Side-chain changes in a minibinder against BamA

The starting design was a 65-residue minibinder modelled against the edge of a β-strand in outer membrane protein assembly factor BamA from Phascolarctobacterium succinatutens. All structures and outcomes described here were computed, and none was tested by experiment.

Target sequence: MQQHPNYLDENFGLTNSVTLMRVFDSRDNVFNPTEGQRFALSAEFAGKAFGGEFDFNKYTAESRHYLKVGRSQVVALRATMGYAEGHMPENGKFSVGGSDTLRGYEDEQFKGDKMIAATAEYRFPISNKIQGVVFSDIGKAWDGDHYKLNDLEASAGVGVRVTTPIGPIRIDYAQGSEGGKTHFSFGGQF

Starting design: SHRLRIFIAIALDTGLIAVVVVDDDDDDVVPEDVVIDDIIDYLARNGPSGDRTGEYDYIIFIFNL

The predicted pose of the binder on its target:
């Protein structure tokens, strides 16, 4: 067991925690949903009760909604809100930016103890193994006592999802406030 | 410098358990939320087949070493 984290005497010490999570899921498919909804609530408790060095509570709520439109098209919507209190190590803070939260921005470009992120995505088949998307993302993360809803960042873009024998590949181009950015990701979309 | 995080996740409705070890270093620290989302997706995909509408509960333990 290491005596201390790699960042001794900084706010990145040892953290032990327990998270309780409840998910209501009515989606038709976990891999490529076309209808239904998913709600997730989580609460993380860290600190003295679990042997860690820093006390914090971290809460997340997420909502996903999927609507069939037309014959084969889907509108996918996701909204996530995060709230935390106490003293968190850097790797525990909410993170916004990158292919999974706010495309058109750098990975983890915004970090903090409060976050909002939302996505609207229109999905349509191009071929048996290729799906096209058009999307818009909005969000940010902040440290401090309140959310800054007049300080949200936004982006819009297009992308493709390619099914391969080893899993899906996502390629997205998004235009944010600082210019355009291409994201390459392996793994499923929301 | 390197730091290990151990995630132990239990899907209470299925009894499935996932154990994930993340090796962070100064240049590559994976956000906790990303790891948790991946684990929950894994547990959902490897549960009972078919469409299952319902409530699912998970407990995730995180330990730093």
């Amino acid at each position: 067991m290491q005596q201390h984290p790699n960042y001794l005497d900084e706010n990145f010490g040892l953290t032990n925690s327990v998270t309780l999570m409840r998910v209501f899921d009515s989606r038709d498919n976990v891999f490529n949903p076309t209808e239904g909804q998913r709600f997730a609530l989580s609460a993380e408790f860290a600190g003295k009760a679990f042997g860690g060095e820093f006390d914090f509570n971290k809460y997340t709520a997420e909502s996903r909604h999927y609507l069939k439109v037309g014959r084969s098209q889907v509108v996918a919507l996701r909204a996530t809100m995060g709230y935390a209190e106490g003293h968190m190590p850097e790797n525990g803070k909410f993170s916004v930016g990158g292919s999974d939260t706010l495309r058109g921005y750098e990975d983890e470009q915004f970090k903090g103890d409060k976050m909002i992120a939302a996505t609207a995505e229109y999905r349509f088949p191009i071929s048996n193994k290729i799906q096209g998307v058009v999307f818009s993302d909005i969000g940010k993360a902040w440290d401090g006592d309140h959310y800054k809803l007049n300080d949200l960042e936004a982006s819009a873009g297009v992308g493709v999802r390619v099914t391969t024998p080893i899993g899906p590949i996502r390629i997205d181009y998004a235009q944010g406030s600082e210019g355009g950015k291409t994201h390459f990701s392996f793994g499923g979309q929301f | 410098s390197h730091r290990l995080r151990i995630f132990i996740a239990i899907a209470l409705d299925t009894g499935l358990i996932a154990v994930v070890v993340v090796d962070d270093d100064d240049d590559d620290v994976v956000p906790e939320d990303v790891v948790i989302d991946d684990i929950i997706d894994y547990l959902a995909r490897n549960g009972p087949s078919g469409d299952r509408t319902g409530e699912y509960d998970y407990i995730i333990f995180i330990f730093n070493l």

The binder's third strand, from Gly54 to Asn64, ran antiparallel to target residues 15 to 25 and paired with them through backbone hydrogen bonds. Binder Tyr58 rested against target Met21 and Val23, and binder Asp57 formed a salt bridge with target Arg22. From the binder's helix, Ile40 touched target Met21, while Glu32 and Asp33 paired with target Lys58. Each design was compared with the best one so far, called the reference, which was initially the starting design.

Y58F was predicted to destabilize the complex severely. Phenylalanine kept the backbone bond to target Met21 and the contact with target Val23, but no longer packed against Met21. Removing the hydroxyl may have let the ring settle differently in this setting, although that hardly explains so large an effect.

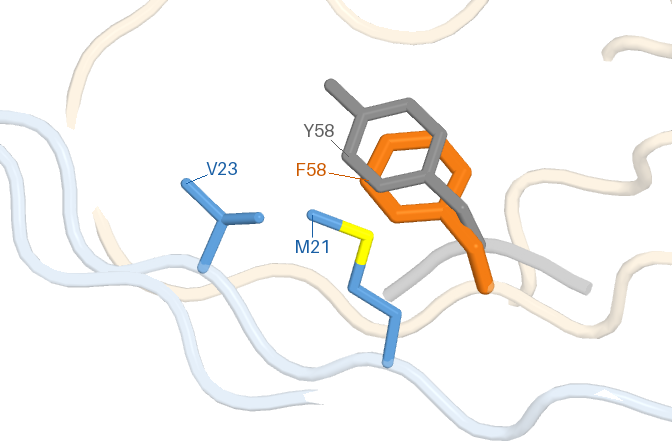
Y58F beside target Met21 and Val23, with the old side chain in gray, the new one in orange and target residues in blue. The close-ups each come from a single predicted structure, whose polar contacts are dashed; only those that persist from model to model count as bonds in the text.

R5A was expected to hurt. The arginine, on the binder's first strand, had only grazed target Asn91, and alanine made no lasting contact. Binder Asp33 also lost its salt bridge to target Lys58, suggesting an indirect effect on the helix.

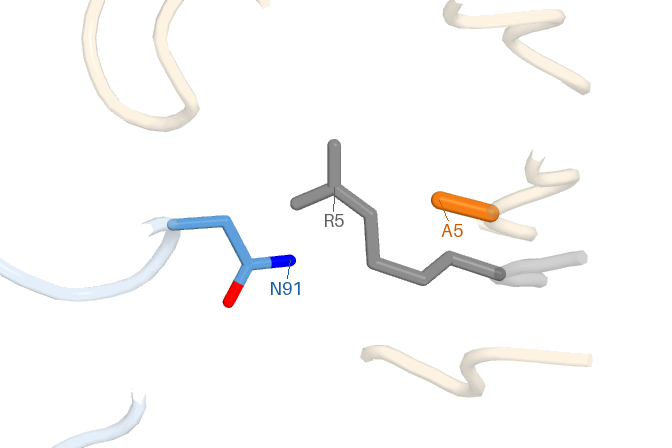
R5A shown with target Asn91.

For D33T + G54H + Y56L, the predicted effect was negative. Binder positions 54 and 56 kept their backbone bonds to target Asp25 and Val23. Uncharged Thr33 could not pair with target Lys58, and binder Glu32 lost that partner too. A new salt bridge from binder Asp37 to target Arg64 apparently did not compensate.

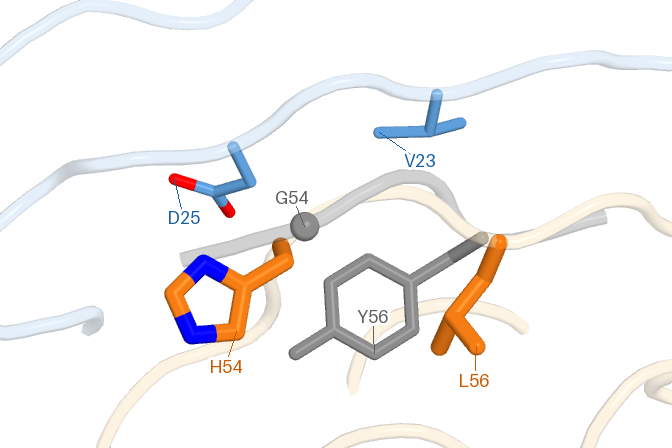
Y56L and G54H with target Val23 and Asp25.

I62T was predicted to stabilize the complex, and this design became the reference. The backbone bond to target Ser17 persisted, and binder Ile59 gained contact with target Val18. Threonine retains the β-branching that suits a strand while being smaller and more polar, which plausibly fitted the neighborhood of target Thr15, Ser17 and Glu44.

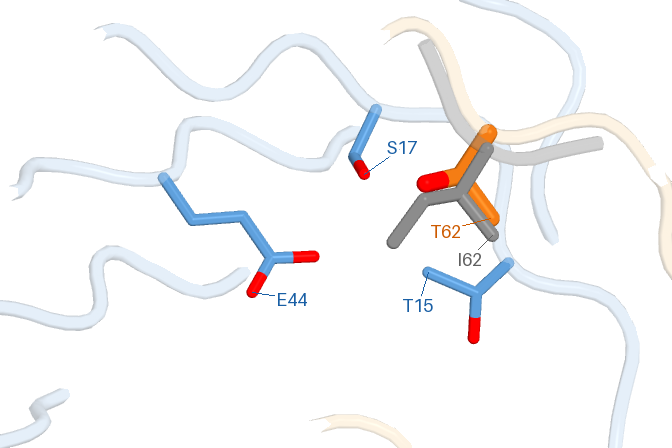
I62T near target Thr15, Ser17 and Glu44.

The predicted effect of N64Y was negative. At the end of the binder strand, tyrosine preserved the contacts with target Leu14, Thr15 and Asn16 and added a hydrogen bond to target Asn91. However, binder Glu32 lost its backbone bond to that same asparagine, and binder Pro31 left target Glu108. The larger ring may have displaced existing contacts in making its own.

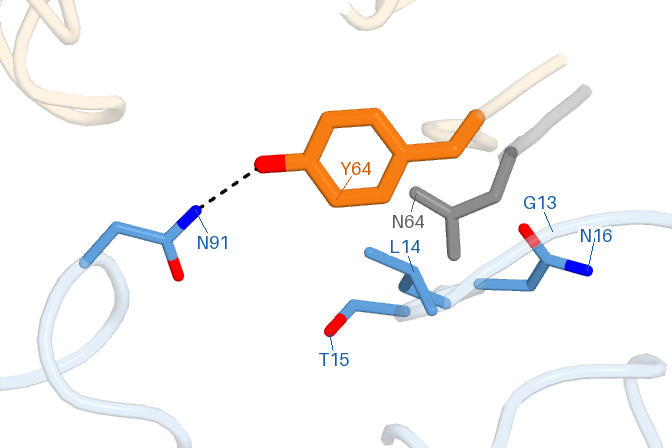
N64Y among target Gly13, Leu14, Thr15, Asn16 and Asn91.

I59W was expected to make little difference, and the reference was retained. Isoleucine had lain against target Val18 and Leu20, whereas tryptophan reached target Leu20, Met21 and Arg22 with the binder in a different pose. The extra bulk seemed to exchange one set of contacts for another.

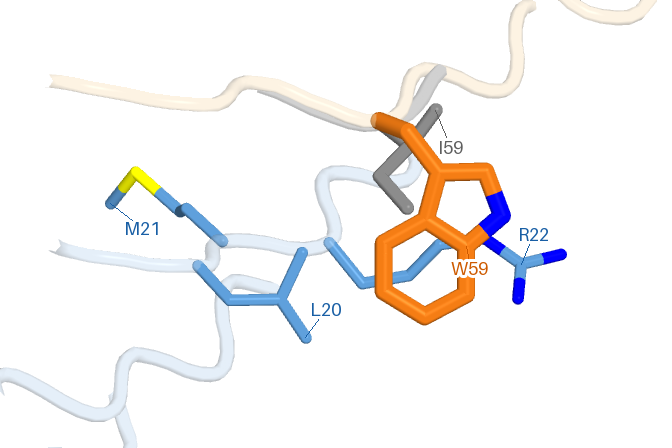
I59W with target Leu20, Met21 and Arg22, the old binder superimposed on the new pose.

D33Q + D57W + T62N was predicted to destabilize the complex. Both aspartates gave up salt bridges, Asp33 to target Lys58 and Asp57 to target Arg22, although Trp57 packed against target Leu20 and Arg22. Asn62 still bonded to the backbone of target Ser17. The lost charge pairs were a plausible cause, but asparagine's weaker preference for strands could also have contributed.

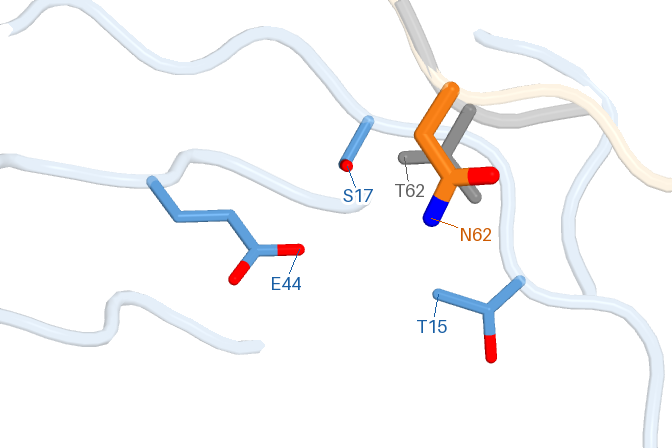
T62N near target Thr15, Ser17 and Glu44.

R3H + R45S + Y58K had a strongly negative predicted effect. The binder could no longer be placed reliably, so its new contacts were unknown. Arg3 had paired with target Asp9, Arg45 had leaned on target Val30 and Phe31, and Tyr58 had covered target Met21 and Val23. A charged lysine would probably suit that nonpolar patch poorly, but its role was not isolated.

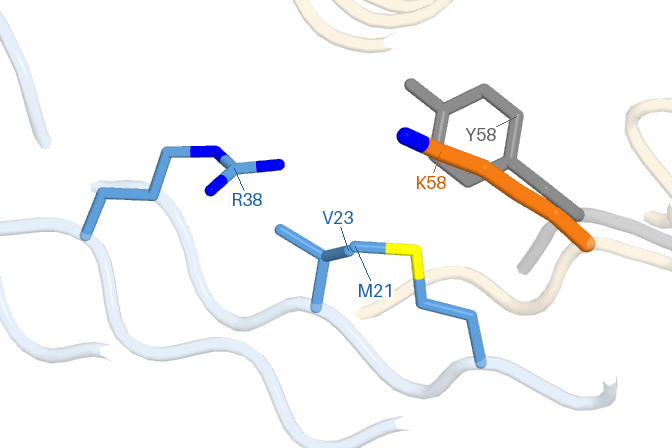
Y58K with target Met21, Val23 and Arg38.

I40L + E55S + N64V was expected to hurt, and it shifted the pose. Leu40 kept only marginal contact with target Met21. Ser55 lacked the glutamate's salt bridge to target Arg22 and most of its packing. Val64 formed a backbone bond with target Thr15 but lost target Leu14 and Asn16. Contact thus thinned at several separate sites.

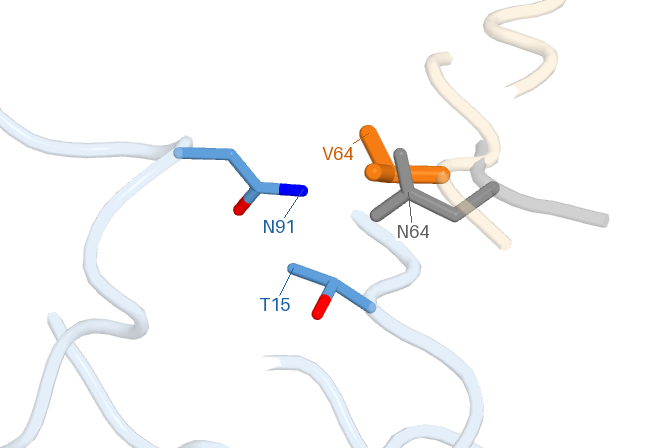
N64V with target Thr15 and Asn91, the old binder overlaid on the new pose.

E55I was expected to help and was carried into the reference. Isoleucine still packed against target Arg22, while giving up the salt bridge and the contact with target Phe24. Farther along the strand, binder Thr62 gained a backbone bond to target Asn16. A β-branched residue may have steadied the strand enough to outweigh the lost charge pair, especially as binder Asp57 still paired with Arg22.

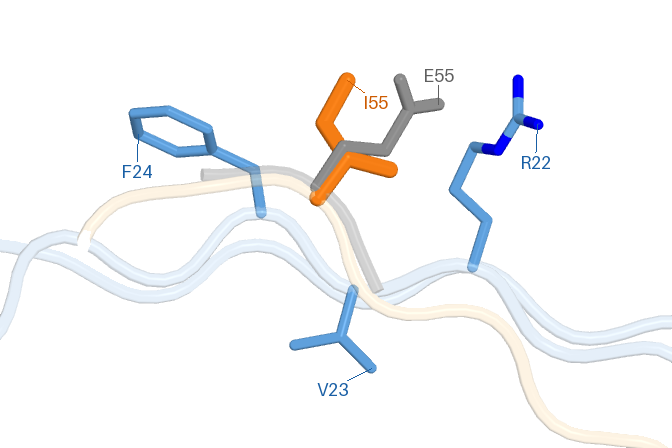
E55I alongside target Arg22, Val23 and Phe24.

P31G + E32K + A44G was predicted to destabilize the complex greatly. Lys32 turned a close like-charge approach to target Glu44 into a salt bridge, but lost the bonds to target Lys58 and Asn91. Gly31 abandoned the proline's contacts with target Ser95 and Glu108, Gly44 lost a faint contact with target Val30, and the pose shifted. The flexible glycines may have loosened the binder's helix and the loop before it.

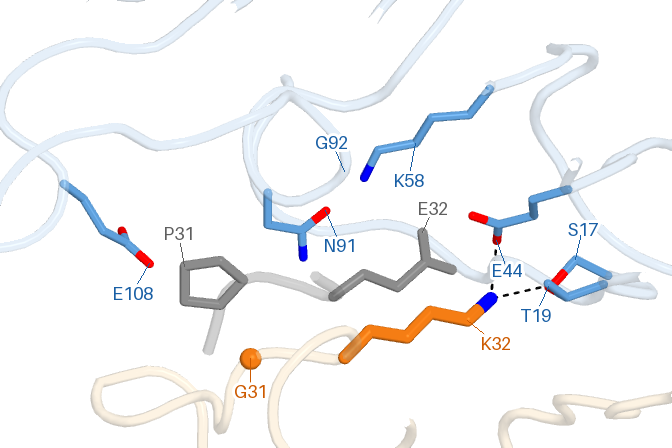
E32K and P31G with target Ser17, Thr19, Glu44, Lys58, Asn91, Gly92 and Glu108.

For R5Y + Y56L + F63L, the predicted effect was strongly negative. Tyr5 scarcely reached target Asn91, on which the arginine had now been resting. Leu56 kept its backbone bond but stopped packing on target Asp25, and Leu63 touched target Leu14 but no longer Thr15. Binder Tyr58 also lost its packing on target Met21, so reduced surface coverage was a likely contributor.

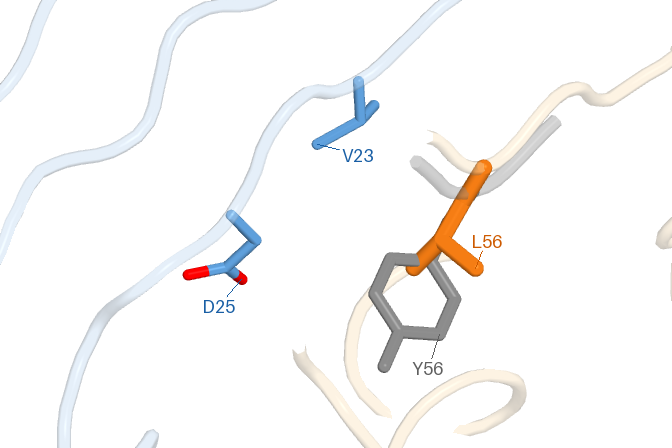
Y56L beside target Val23 and Asp25.

E32R + I59V + I60P was expected to hurt badly. Arg32 exchanged the salt bridge with target Lys58 for one with target Glu44 and hydrogen bonded to target Ser17. Val59 and Pro60 remained against target Leu20 and Thr19, respectively, but binder Thr62 lost its backbone bond to target Asn16. Proline has no backbone NH and may have strained the strand pairing, though the charge reversal could also have mattered.

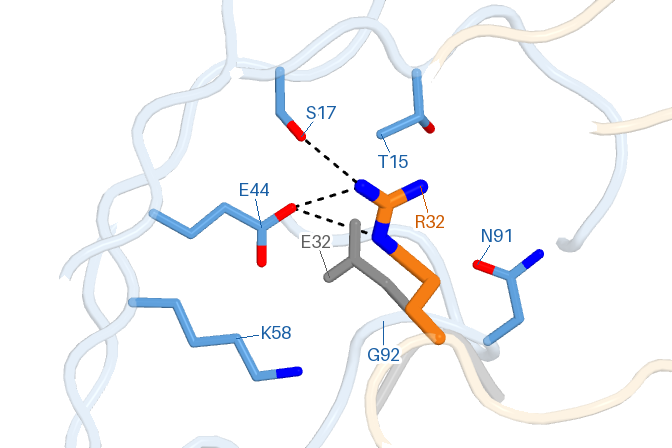
E32R among target Thr15, Ser17, Glu44, Lys58, Asn91 and Gly92.

V30F + I40L + I55M produced a large predicted destabilization. Phe30, in a binder loop, reached target Phe186, and Met55 packed on target Arg22 and Phe24, while Leu40 again nearly lost target Met21. The pose shifted, bringing binder Asp37 and Asp41 close to the like charges of target Glu62 and Asp25, respectively. These repulsions may have offset the added packing.

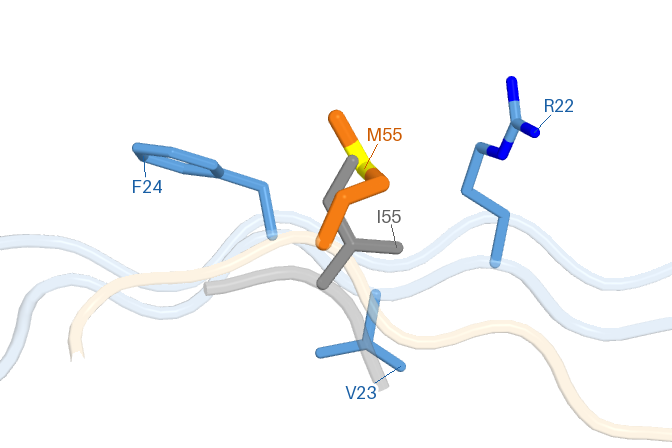
I55M alongside target Arg22, Val23 and Phe24.

R3I + D33Q + D57L was also expected to hurt substantially. Ile3 lost the arginine's faint target contacts, and Gln33 lost the aspartate's hydrogen bond to the backbone of target Ser95. Leu57 touched target Val18 instead of pairing with target Arg22. In the shifted pose, binder Asp37 formed salt bridges with target Arg38 and Arg64, which were apparently insufficient to rescue the design.

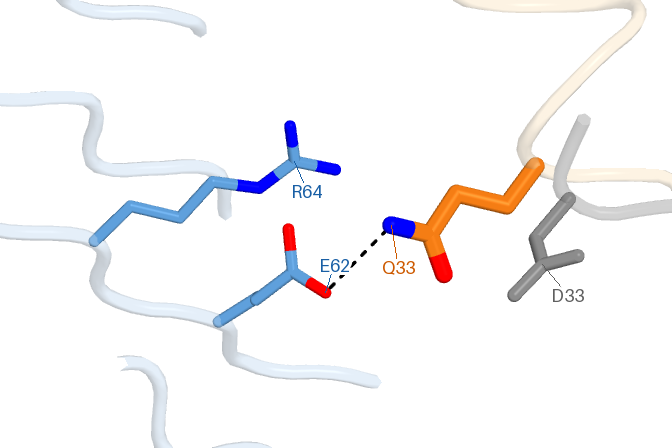
D33Q near target Glu62 and Arg64, the old binder superimposed on the new pose.

The predicted effect of I10R + L12V + Y58F was positive, and all three changes entered the reference. Position 10 made no stable target contact before or after, and Val12 only brushed target Arg22. Phe58 this time packed on both target Met21 and Val23. The pose shifted away from target Asn91 and Glu108, and binder Asp33 paired with target Arg38 and Arg64 despite the nearby target Glu62. Given the earlier result for Y58F alone, phenylalanine's effect appeared to depend on its surroundings, and no single change could be credited.

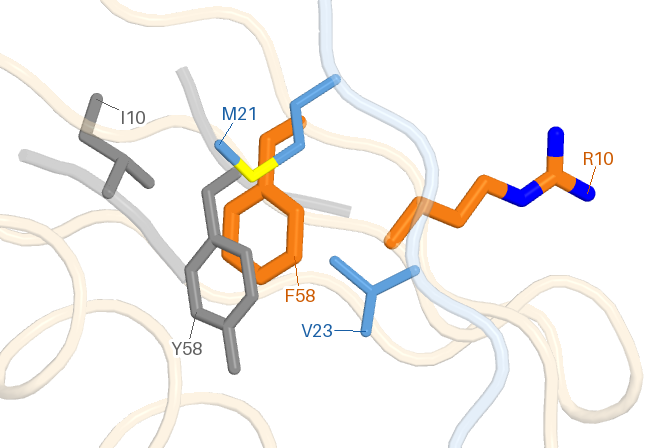
Y58F and I10R shown with target Met21 and Val23.

This design was the best overall. It differed from the start by I10R + L12V + E55I + Y58F + I62T and had a confidently modelled interface that was predicted to be far more favorable.

Final design: SHRLRIFIARAVDTGLIAVVVVDDDDDDVVPEDVVIDDIIDYLARNGPSGDRTGIYDFIIFTFNL

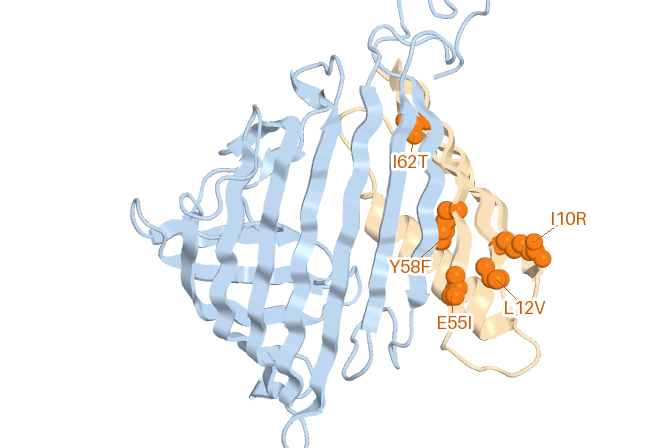
The final complex, with the target in pale blue, the binder in pale orange and side chains that differ from the start as orange spheres.

Overall, the predictions favored a binder strand paired with target residues 15 to 25 through the backbone of positions 54, 56, 58, 60, 62 and 64. The clearest side-chain preferences were isoleucine at 55, against target Arg22, and small, polar threonine at 62, opposite target Ser17. The best design also had an aromatic ring at 58 covering both target Met21 and Val23, aspartate at 57 for target Arg22, and nonpolar residues at 59 and 61 against target Leu20 and Val18. On its helix, Ile36 and Ile40 packed on target Met21 and Val23, while Asp33 and Asp37 met target Arg38 and Arg64.

The predictions disfavored alanine at binder position 5 and tyrosine at 64, and gave no advantage to tryptophan at 59. On weaker evidence from combined changes, they also argued against removing the acids at 33 and 57, a positive charge at 32 or 58, leucine at 40 or 56, proline in the pairing strand, and glycine in or just before the helix.